The target is the thiamine biosynthesis protein ThiS from Eubacteriales.

Target sequence: MRVIVNGREEILAEGLPLRDFIHSKGLVPEAYVFMLNDRVLARDELDRIFLKENDRLEILRFVGGG

Starting nanobody, numbered sequentially along the chain: QVQLVESGGGLVQAGGSLRLSCAASGRTSRIFQTGWFRQAPGKEREFVAAINLVDDSTYYADSVKGRFTISRDNAKNTVYLQMNSLKPEDTAVYYCAAKTVRNLGKLTEETADYWGQGTQVTVSS

All structures and binding outcomes here are computed predictions, and none is measured in an assay.

Problem: Does Val54Asp in CDR2 hurt the nanobody's binding?

Solution: Yes, predicted binding falls sharply. Val54 rests against target Val33 and forms a backbone hydrogen bond with target Arg43. The variant has no reliable pose, probably because burying a charge beside Val33 is costly. The starting sequence remains the working design.

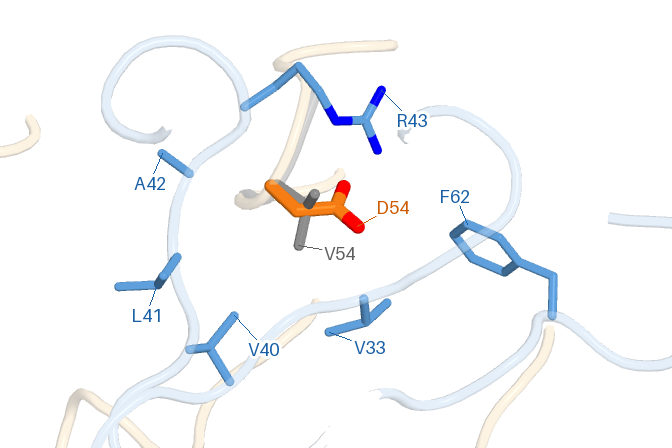
Val54Asp overlaid on the earlier pose near target Val33 and Arg43, with the old side chain gray, the new one orange and target residues blue. Throughout, dashed lines are the polar contacts of just the one model drawn; the text counts only contacts that most of the models share.

Problem: How do Arg30Gln (CDR1), Val54Ser and Leu104Val (CDR3) together affect binding?

Solution: Very unfavourably: predicted binding suffers badly, and the mutations are dropped. Glutamine cannot keep Arg30's salt bridge to target Asp38, serine offers target Val33 little nonpolar surface, and valine is shorter than the leucine touching target Leu60 and Phe62. Any of these could explain why no convincing complex forms.

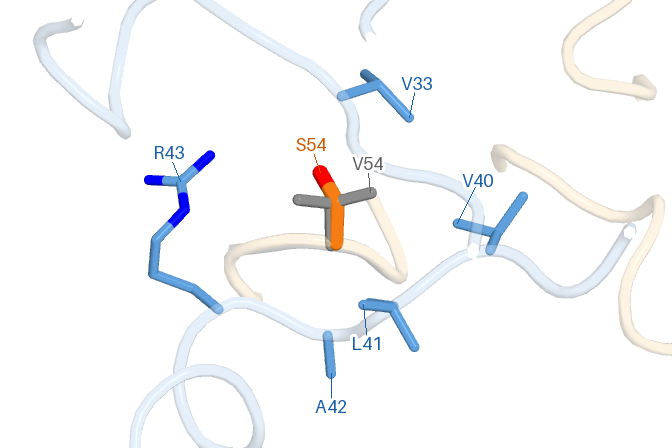
Val54Ser overlaid on the earlier pose near target Val33 and Arg43.

Problem: Can I order Asn52Ser, Leu53Ile and Asp55Thr in CDR2 without worrying about losing binding?

Solution: Yes, predicted binding holds steady. The original residues only graze target Phe62, Ala42 and Arg43, respectively, and just the first contact disappears. Little seems to be at stake, and the working design stays.

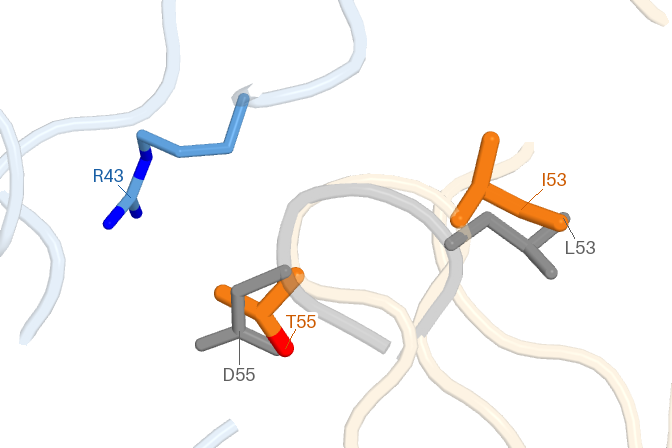
Asp55Thr and Leu53Ile, with target Arg43.

Problem: Does Ser29Gly in CDR1 compromise recognition of the target?

Solution: No, predicted recognition improves, and this becomes the working design. Glycine gives up serine's hydrogen bond to the target Asp38 backbone and its packing on target Arg39, keeping the backbone bond to target Val40. Lost contacts do not explain a gain, though glycine's flexibility may let the backbones pair more comfortably.

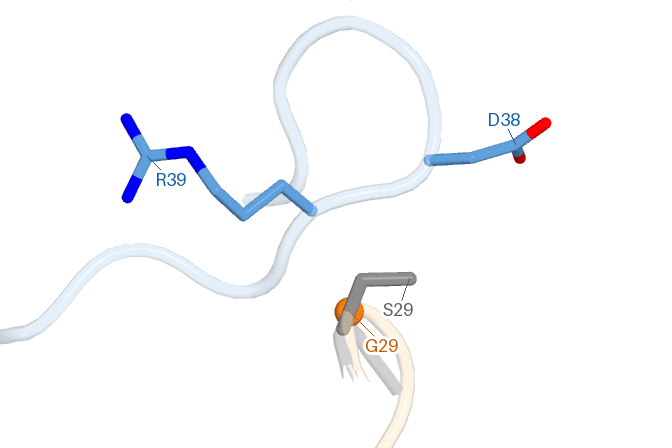
Ser29Gly beside target Asp38 and Arg39.

Problem: Can you tell me whether Leu53Tyr damages the interface?

Solution: No, predicted binding likely holds. Tyrosine merely brushes target Ala42, as leucine does. Binder Arg30 gains a salt bridge to target Glu58 and binder Val54 meets target Arg43, but without clear benefit, so the mutation is set aside.

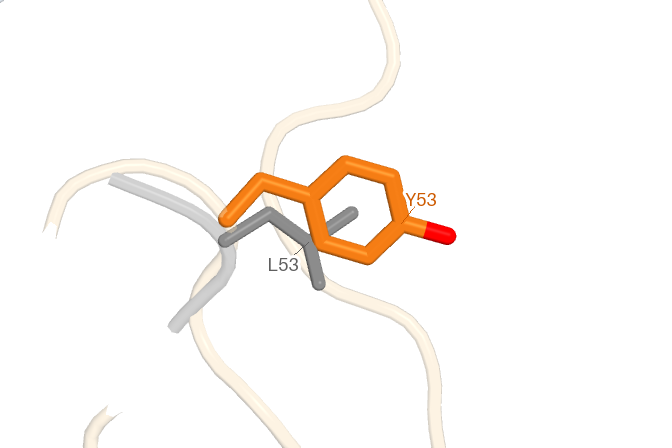
Leu53Tyr, with no target residue close enough to draw.

Problem: Do Gly29Arg, Phe32Tyr (CDR1) and Val54Ser hurt binding?

Solution: Yes, predicted binding drops severely, and the variant is discarded. No dependable pose emerges. Arginine may crowd the backbone pairing with target Val40, while tyrosine and serine bring hydroxyls to positions that lie against nonpolar target Val33.

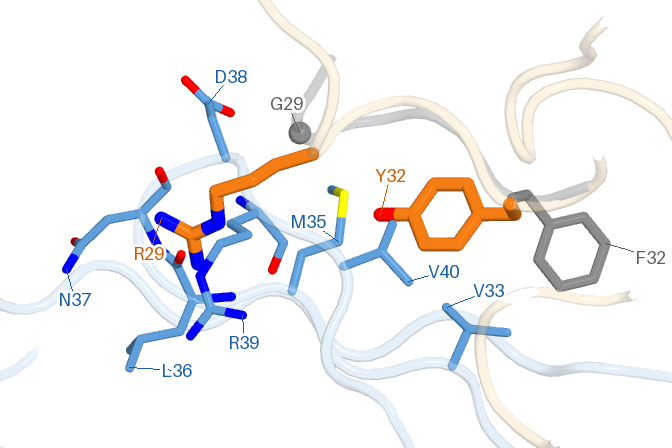
Phe32Tyr and Gly29Arg overlaid on the earlier pose near target Val33, Asp38 and Val40.

Problem: What is the effect of Arg30Ser, Phe32Tyr and Val54Pro on binding?

Solution: Strongly unfavourable: predicted binding collapses, so none is kept. The pose is uncertain, but serine cannot form a salt bridge with target Asp38, and tyrosine adds polarity near target Val33 and Phe62. Proline, lacking an amide hydrogen, may disrupt the backbone bond to target Arg43.

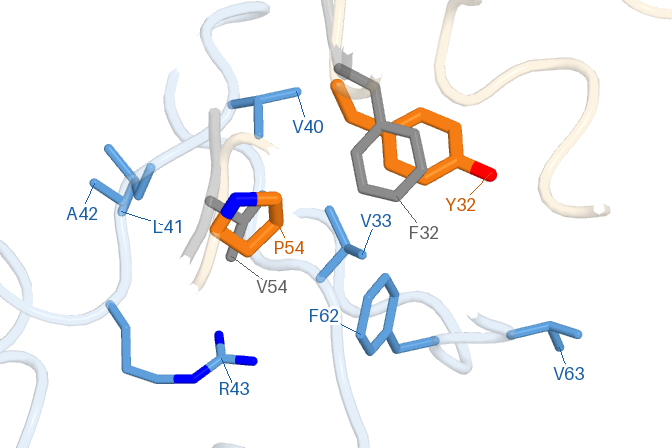
Val54Pro and Phe32Tyr near target Val33, Arg43 and Phe62.

Problem: Can I order Phe32Leu, Asn52Leu and Val54Ile without losing binding?

Solution: Yes, binding is predicted to improve, and all three enter the working design. Leu32 keeps target Val33 but releases target Phe62, which Leu52 now covers. Ile54 retains the backbone bond to target Arg43 and packs against that residue instead of Val33. Binder Lys106 also reaches target Gly65. The nonpolar side chains plausibly fit better as a set, though none is tested alone.

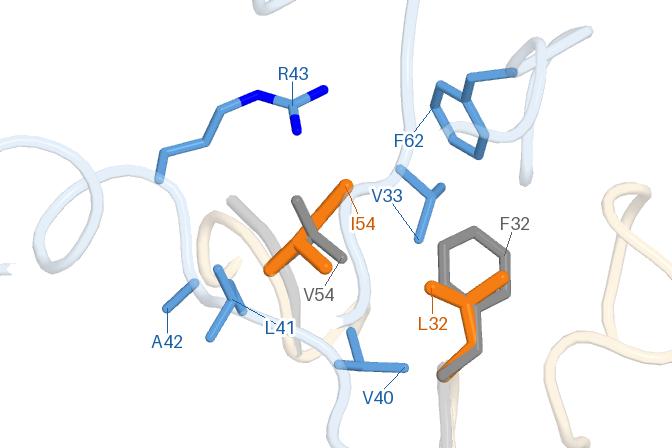
Val54Ile and Phe32Leu near target Val33, Arg43 and Phe62.

Problem: Do Gly29Arg, Asp55Phe and Gly105Leu (CDR3) compromise recognition?

Solution: Yes, predicted recognition is badly compromised, and the working design stands. All three add bulk, near target Val40, Arg43 and Gly65 respectively, and no trustworthy pose results. Arg29 features in a second large loss, which suggests crowding without proving it.

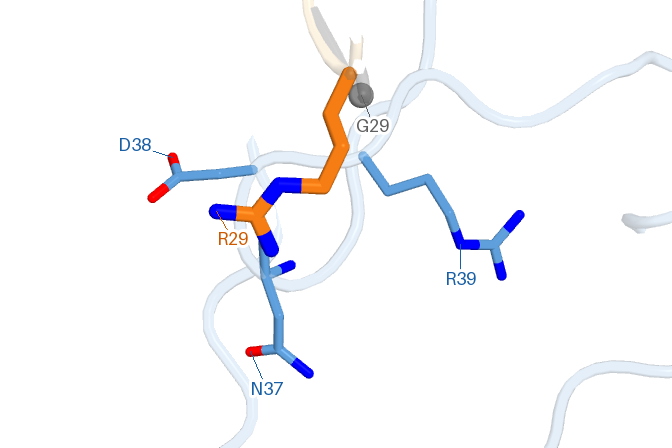
Gly29Arg beside target Asp38 and Arg39.

Problem: Would Leu104Phe damage the interface?

Solution: Yes, predicted binding likely suffers, so leucine stays. Phenylalanine keeps the contacts with target Leu60 and Phe62 and adds target Val33. Touching more residues does not guarantee a better fit, and the rigid ring may sit awkwardly here.

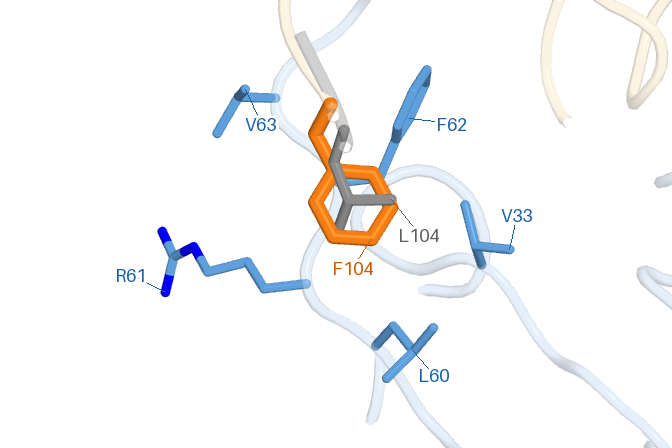
Leu104Phe among target Val33, Leu60 and Phe62.

Problem: Does Gln33His in CDR1 hurt binding?

Solution: No, predicted binding is essentially unchanged. Glutamine has no lasting contact, and histidine only skims target Gly65. Binder Tyr59 replaces Lys106 against that glycine, while binder Leu104 loses target Phe62. These shifts seem to cancel, and Gln33 stays.

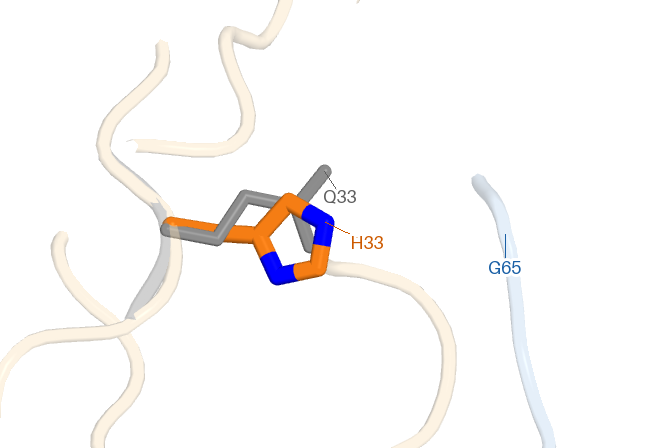
Gln33His near target Gly65.

Problem: How do Arg30Asn, Leu52Glu and Tyr59Asn (CDR2) affect binding?

Solution: Unfavourably: predicted binding weakens, and they are dropped. Asn30 loses the salt bridge and only grazes target Met35, Asp38 and Val40. Glu52 abandons target Phe62, and Asn59 loses a faint contact with target Gly66. Binder Ile54 and Lys106 also lose packing. Removing both a charge pair and a nonpolar contact plausibly accounts for the decline.

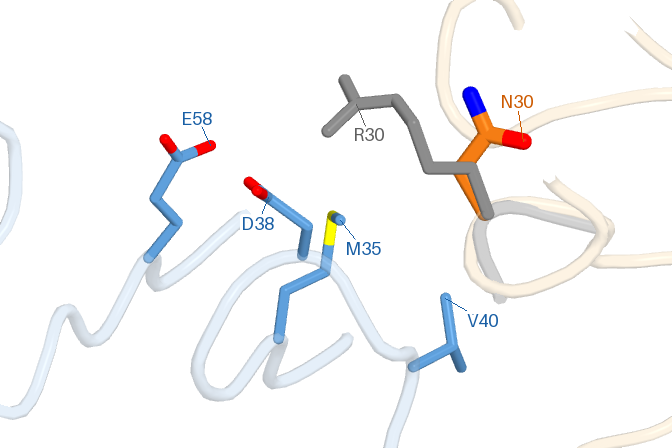
Arg30Asn near target Met35, Asp38 and Val40.

Problem: Can I order Tyr59Phe, Val101Ile (CDR3) and Leu104Val without worry?

Solution: No, predicted binding drops steeply, so the working design stands. Phe59 settles on target Gly65, Ile101 adds target Val33 to its contacts with Met35 and Leu60, and binder Leu32 reaches target Phe62. However, Val104 trades packing on target Leu60 and Phe62 for a backbone bond to target Val63. That lost packing is a plausible but unisolated cause.

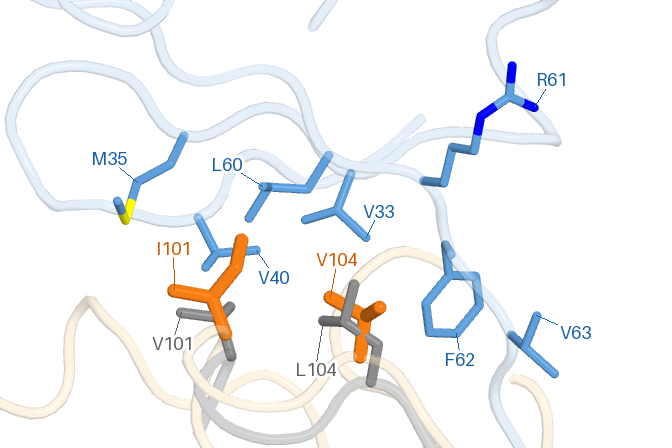
Val101Ile and Leu104Val near target Met35, Leu60 and Phe62.

Problem: Do Arg30Thr, Leu53Glu and Ile54Leu compromise recognition?

Solution: Yes, predicted recognition deteriorates greatly, and none is retained. No credible pose remains. Threonine removes the charge facing target Asp38, glutamate puts one near target Ala42, and leucine changes the branching against target Arg43. Any of them could contribute.

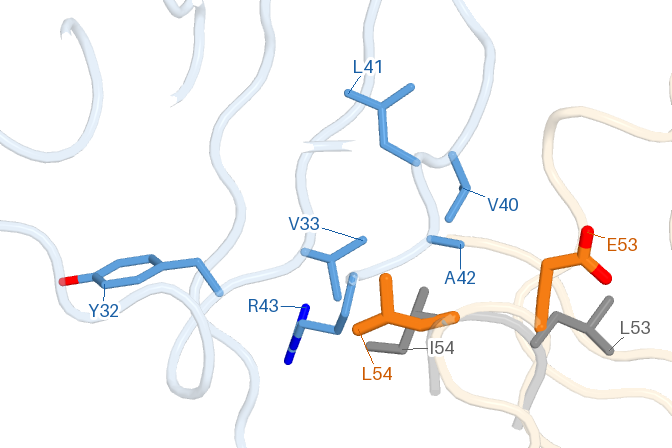
Ile54Leu and Leu53Glu overlaid on the earlier pose near target Ala42 and Arg43.

Problem: Can you tell me whether Glu109Val in CDR3 damages the interface?

Solution: No, predicted binding likely holds. Neither side chain makes steady contact with the target. Binder Tyr59 gains target Gly65 while binder Leu104 loses target Phe62, and the mutation is set aside.

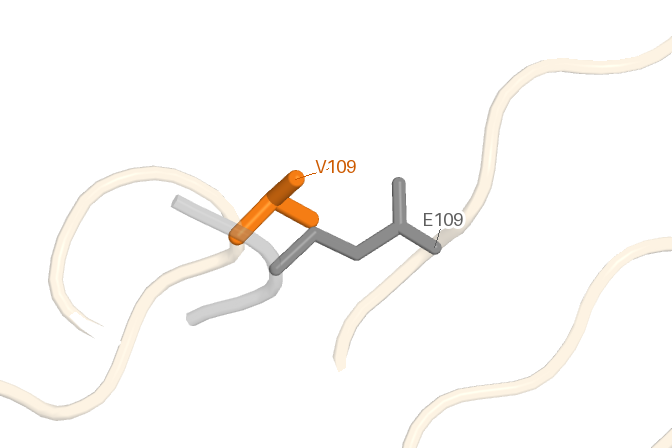
Glu109Val, with no target residue close enough to draw.

Problem: Do Gly29Trp, Ile54Asp and Lys106Ser (CDR3) hurt binding?

Solution: Yes, predicted binding plunges, and the variant, which has no reliable pose, is discarded. Aspartate at 54 is already very costly alone. Tryptophan may also obstruct pairing with target Val40, and serine lacks lysine's reach along target Gly65 and Gly66.

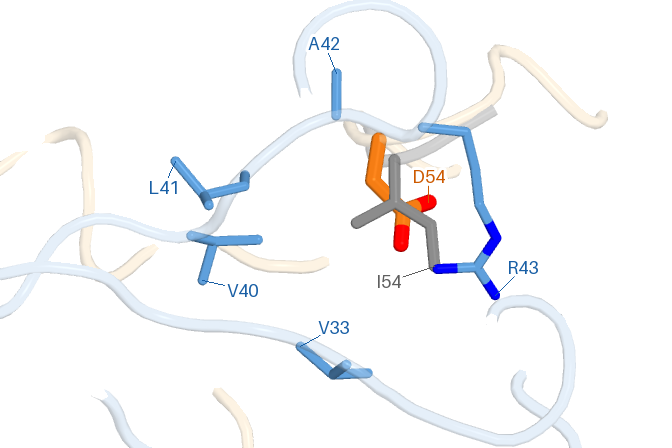
Ile54Asp overlaid on the earlier pose near target Val33 and Arg43.

Problem: What effect does Gly105Ala have on binding?

Solution: A neutral one: predicted binding is about the same. A light touch on target Gly65 becomes one on Gly66, suggesting room for a methyl group but no reward. Glycine stays.

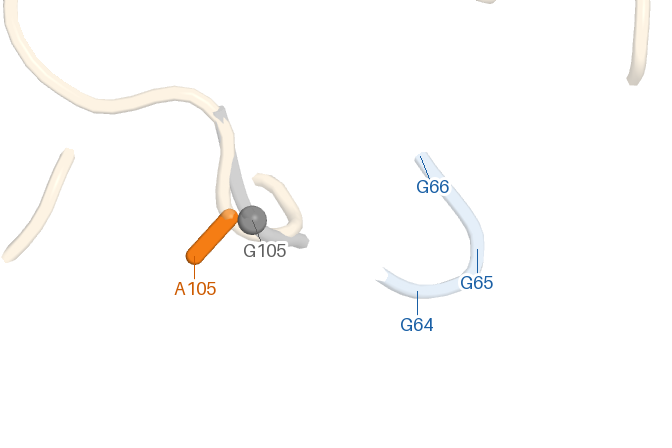
Gly105Ala beside target Gly64, Gly65 and Gly66.

Problem: Can I order Leu53Tyr, Lys99Gln (CDR3) and Glu109Val without losing binding?

Solution: Yes, predicted binding improves, and all three are kept. Tyr53 now lies against target Val40 and Ala42, while positions 99 and 109 remain without steady contacts. Binder Gln33 hydrogen-bonds to the target Gly66 backbone, and binder Ile54 and Tyr59 take over target Phe62 and Gly65 from Leu104 and Lys106. Tyr53 and Val109 are each neutral alone in earlier variants, so the gain may depend on Gln99 or on the combination.

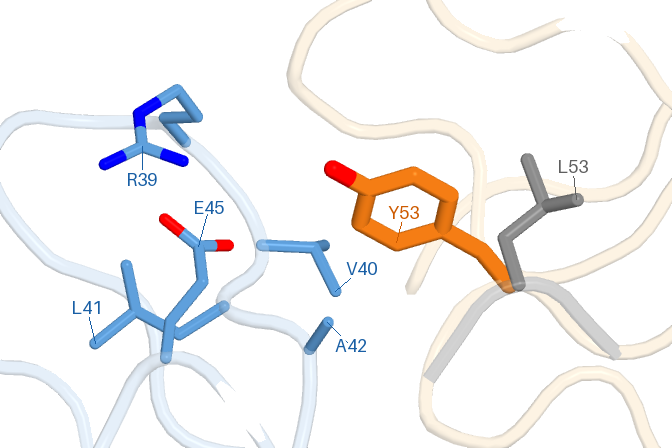
Leu53Tyr near target Val40 and Ala42.

This variant is the best overall, predicted to bind far better than the start, with moderate confidence in its interface.

Final nanobody: QVQLVESGGGLVQAGGSLRLSCAASGRTGRILQTGWFRQAPGKEREFVAAILYIDDSTYYADSVKGRFTISRDNAKNTVYLQMNSLKPEDTAVYYCAAQTVRNLGKLTVETADYWGQGTQVTVSS

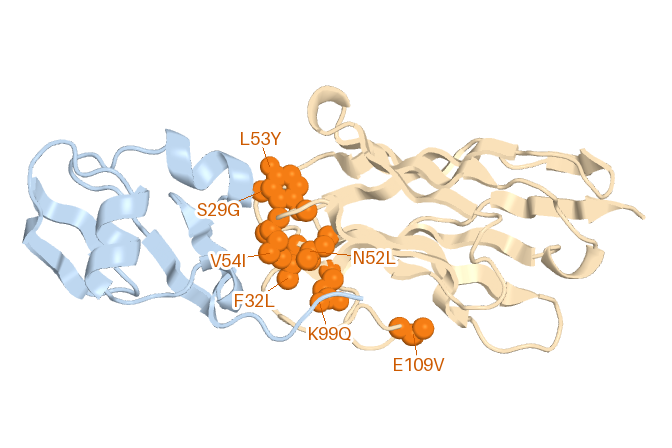
The final complex, with the target pale blue, the binder pale orange and side chains that differ from the start as orange spheres.

The predictions favor a binder that covers the target's nonpolar patch with aliphatic side chains: Leu32 on target Val33, Leu52 and Ile54 on Phe62, and Val101 and Leu104 on Leu60, with Val101 also touching Met35. Backbone hydrogen bonds secure the edges, from binder Gly29 to target Val40, Ile54 to Arg43, and Leu104 and Lys106 to Val63 and Gly64. Binder Tyr53 covers target Val40 and Ala42, and Tyr59 lies along the glycine tail. Charges pair binder Arg27 and Arg30 with target Asp38, and binder Asp55 with target Arg43, although position 55 tolerates threonine.

The clearest things to avoid are aspartate at binder position 54 and phenylalanine at 104. On evidence from combined mutations only, the predictions also disfavor bulk at 29, losing Arg30, tyrosine at 32, serine or proline at 54, and shortening Leu104.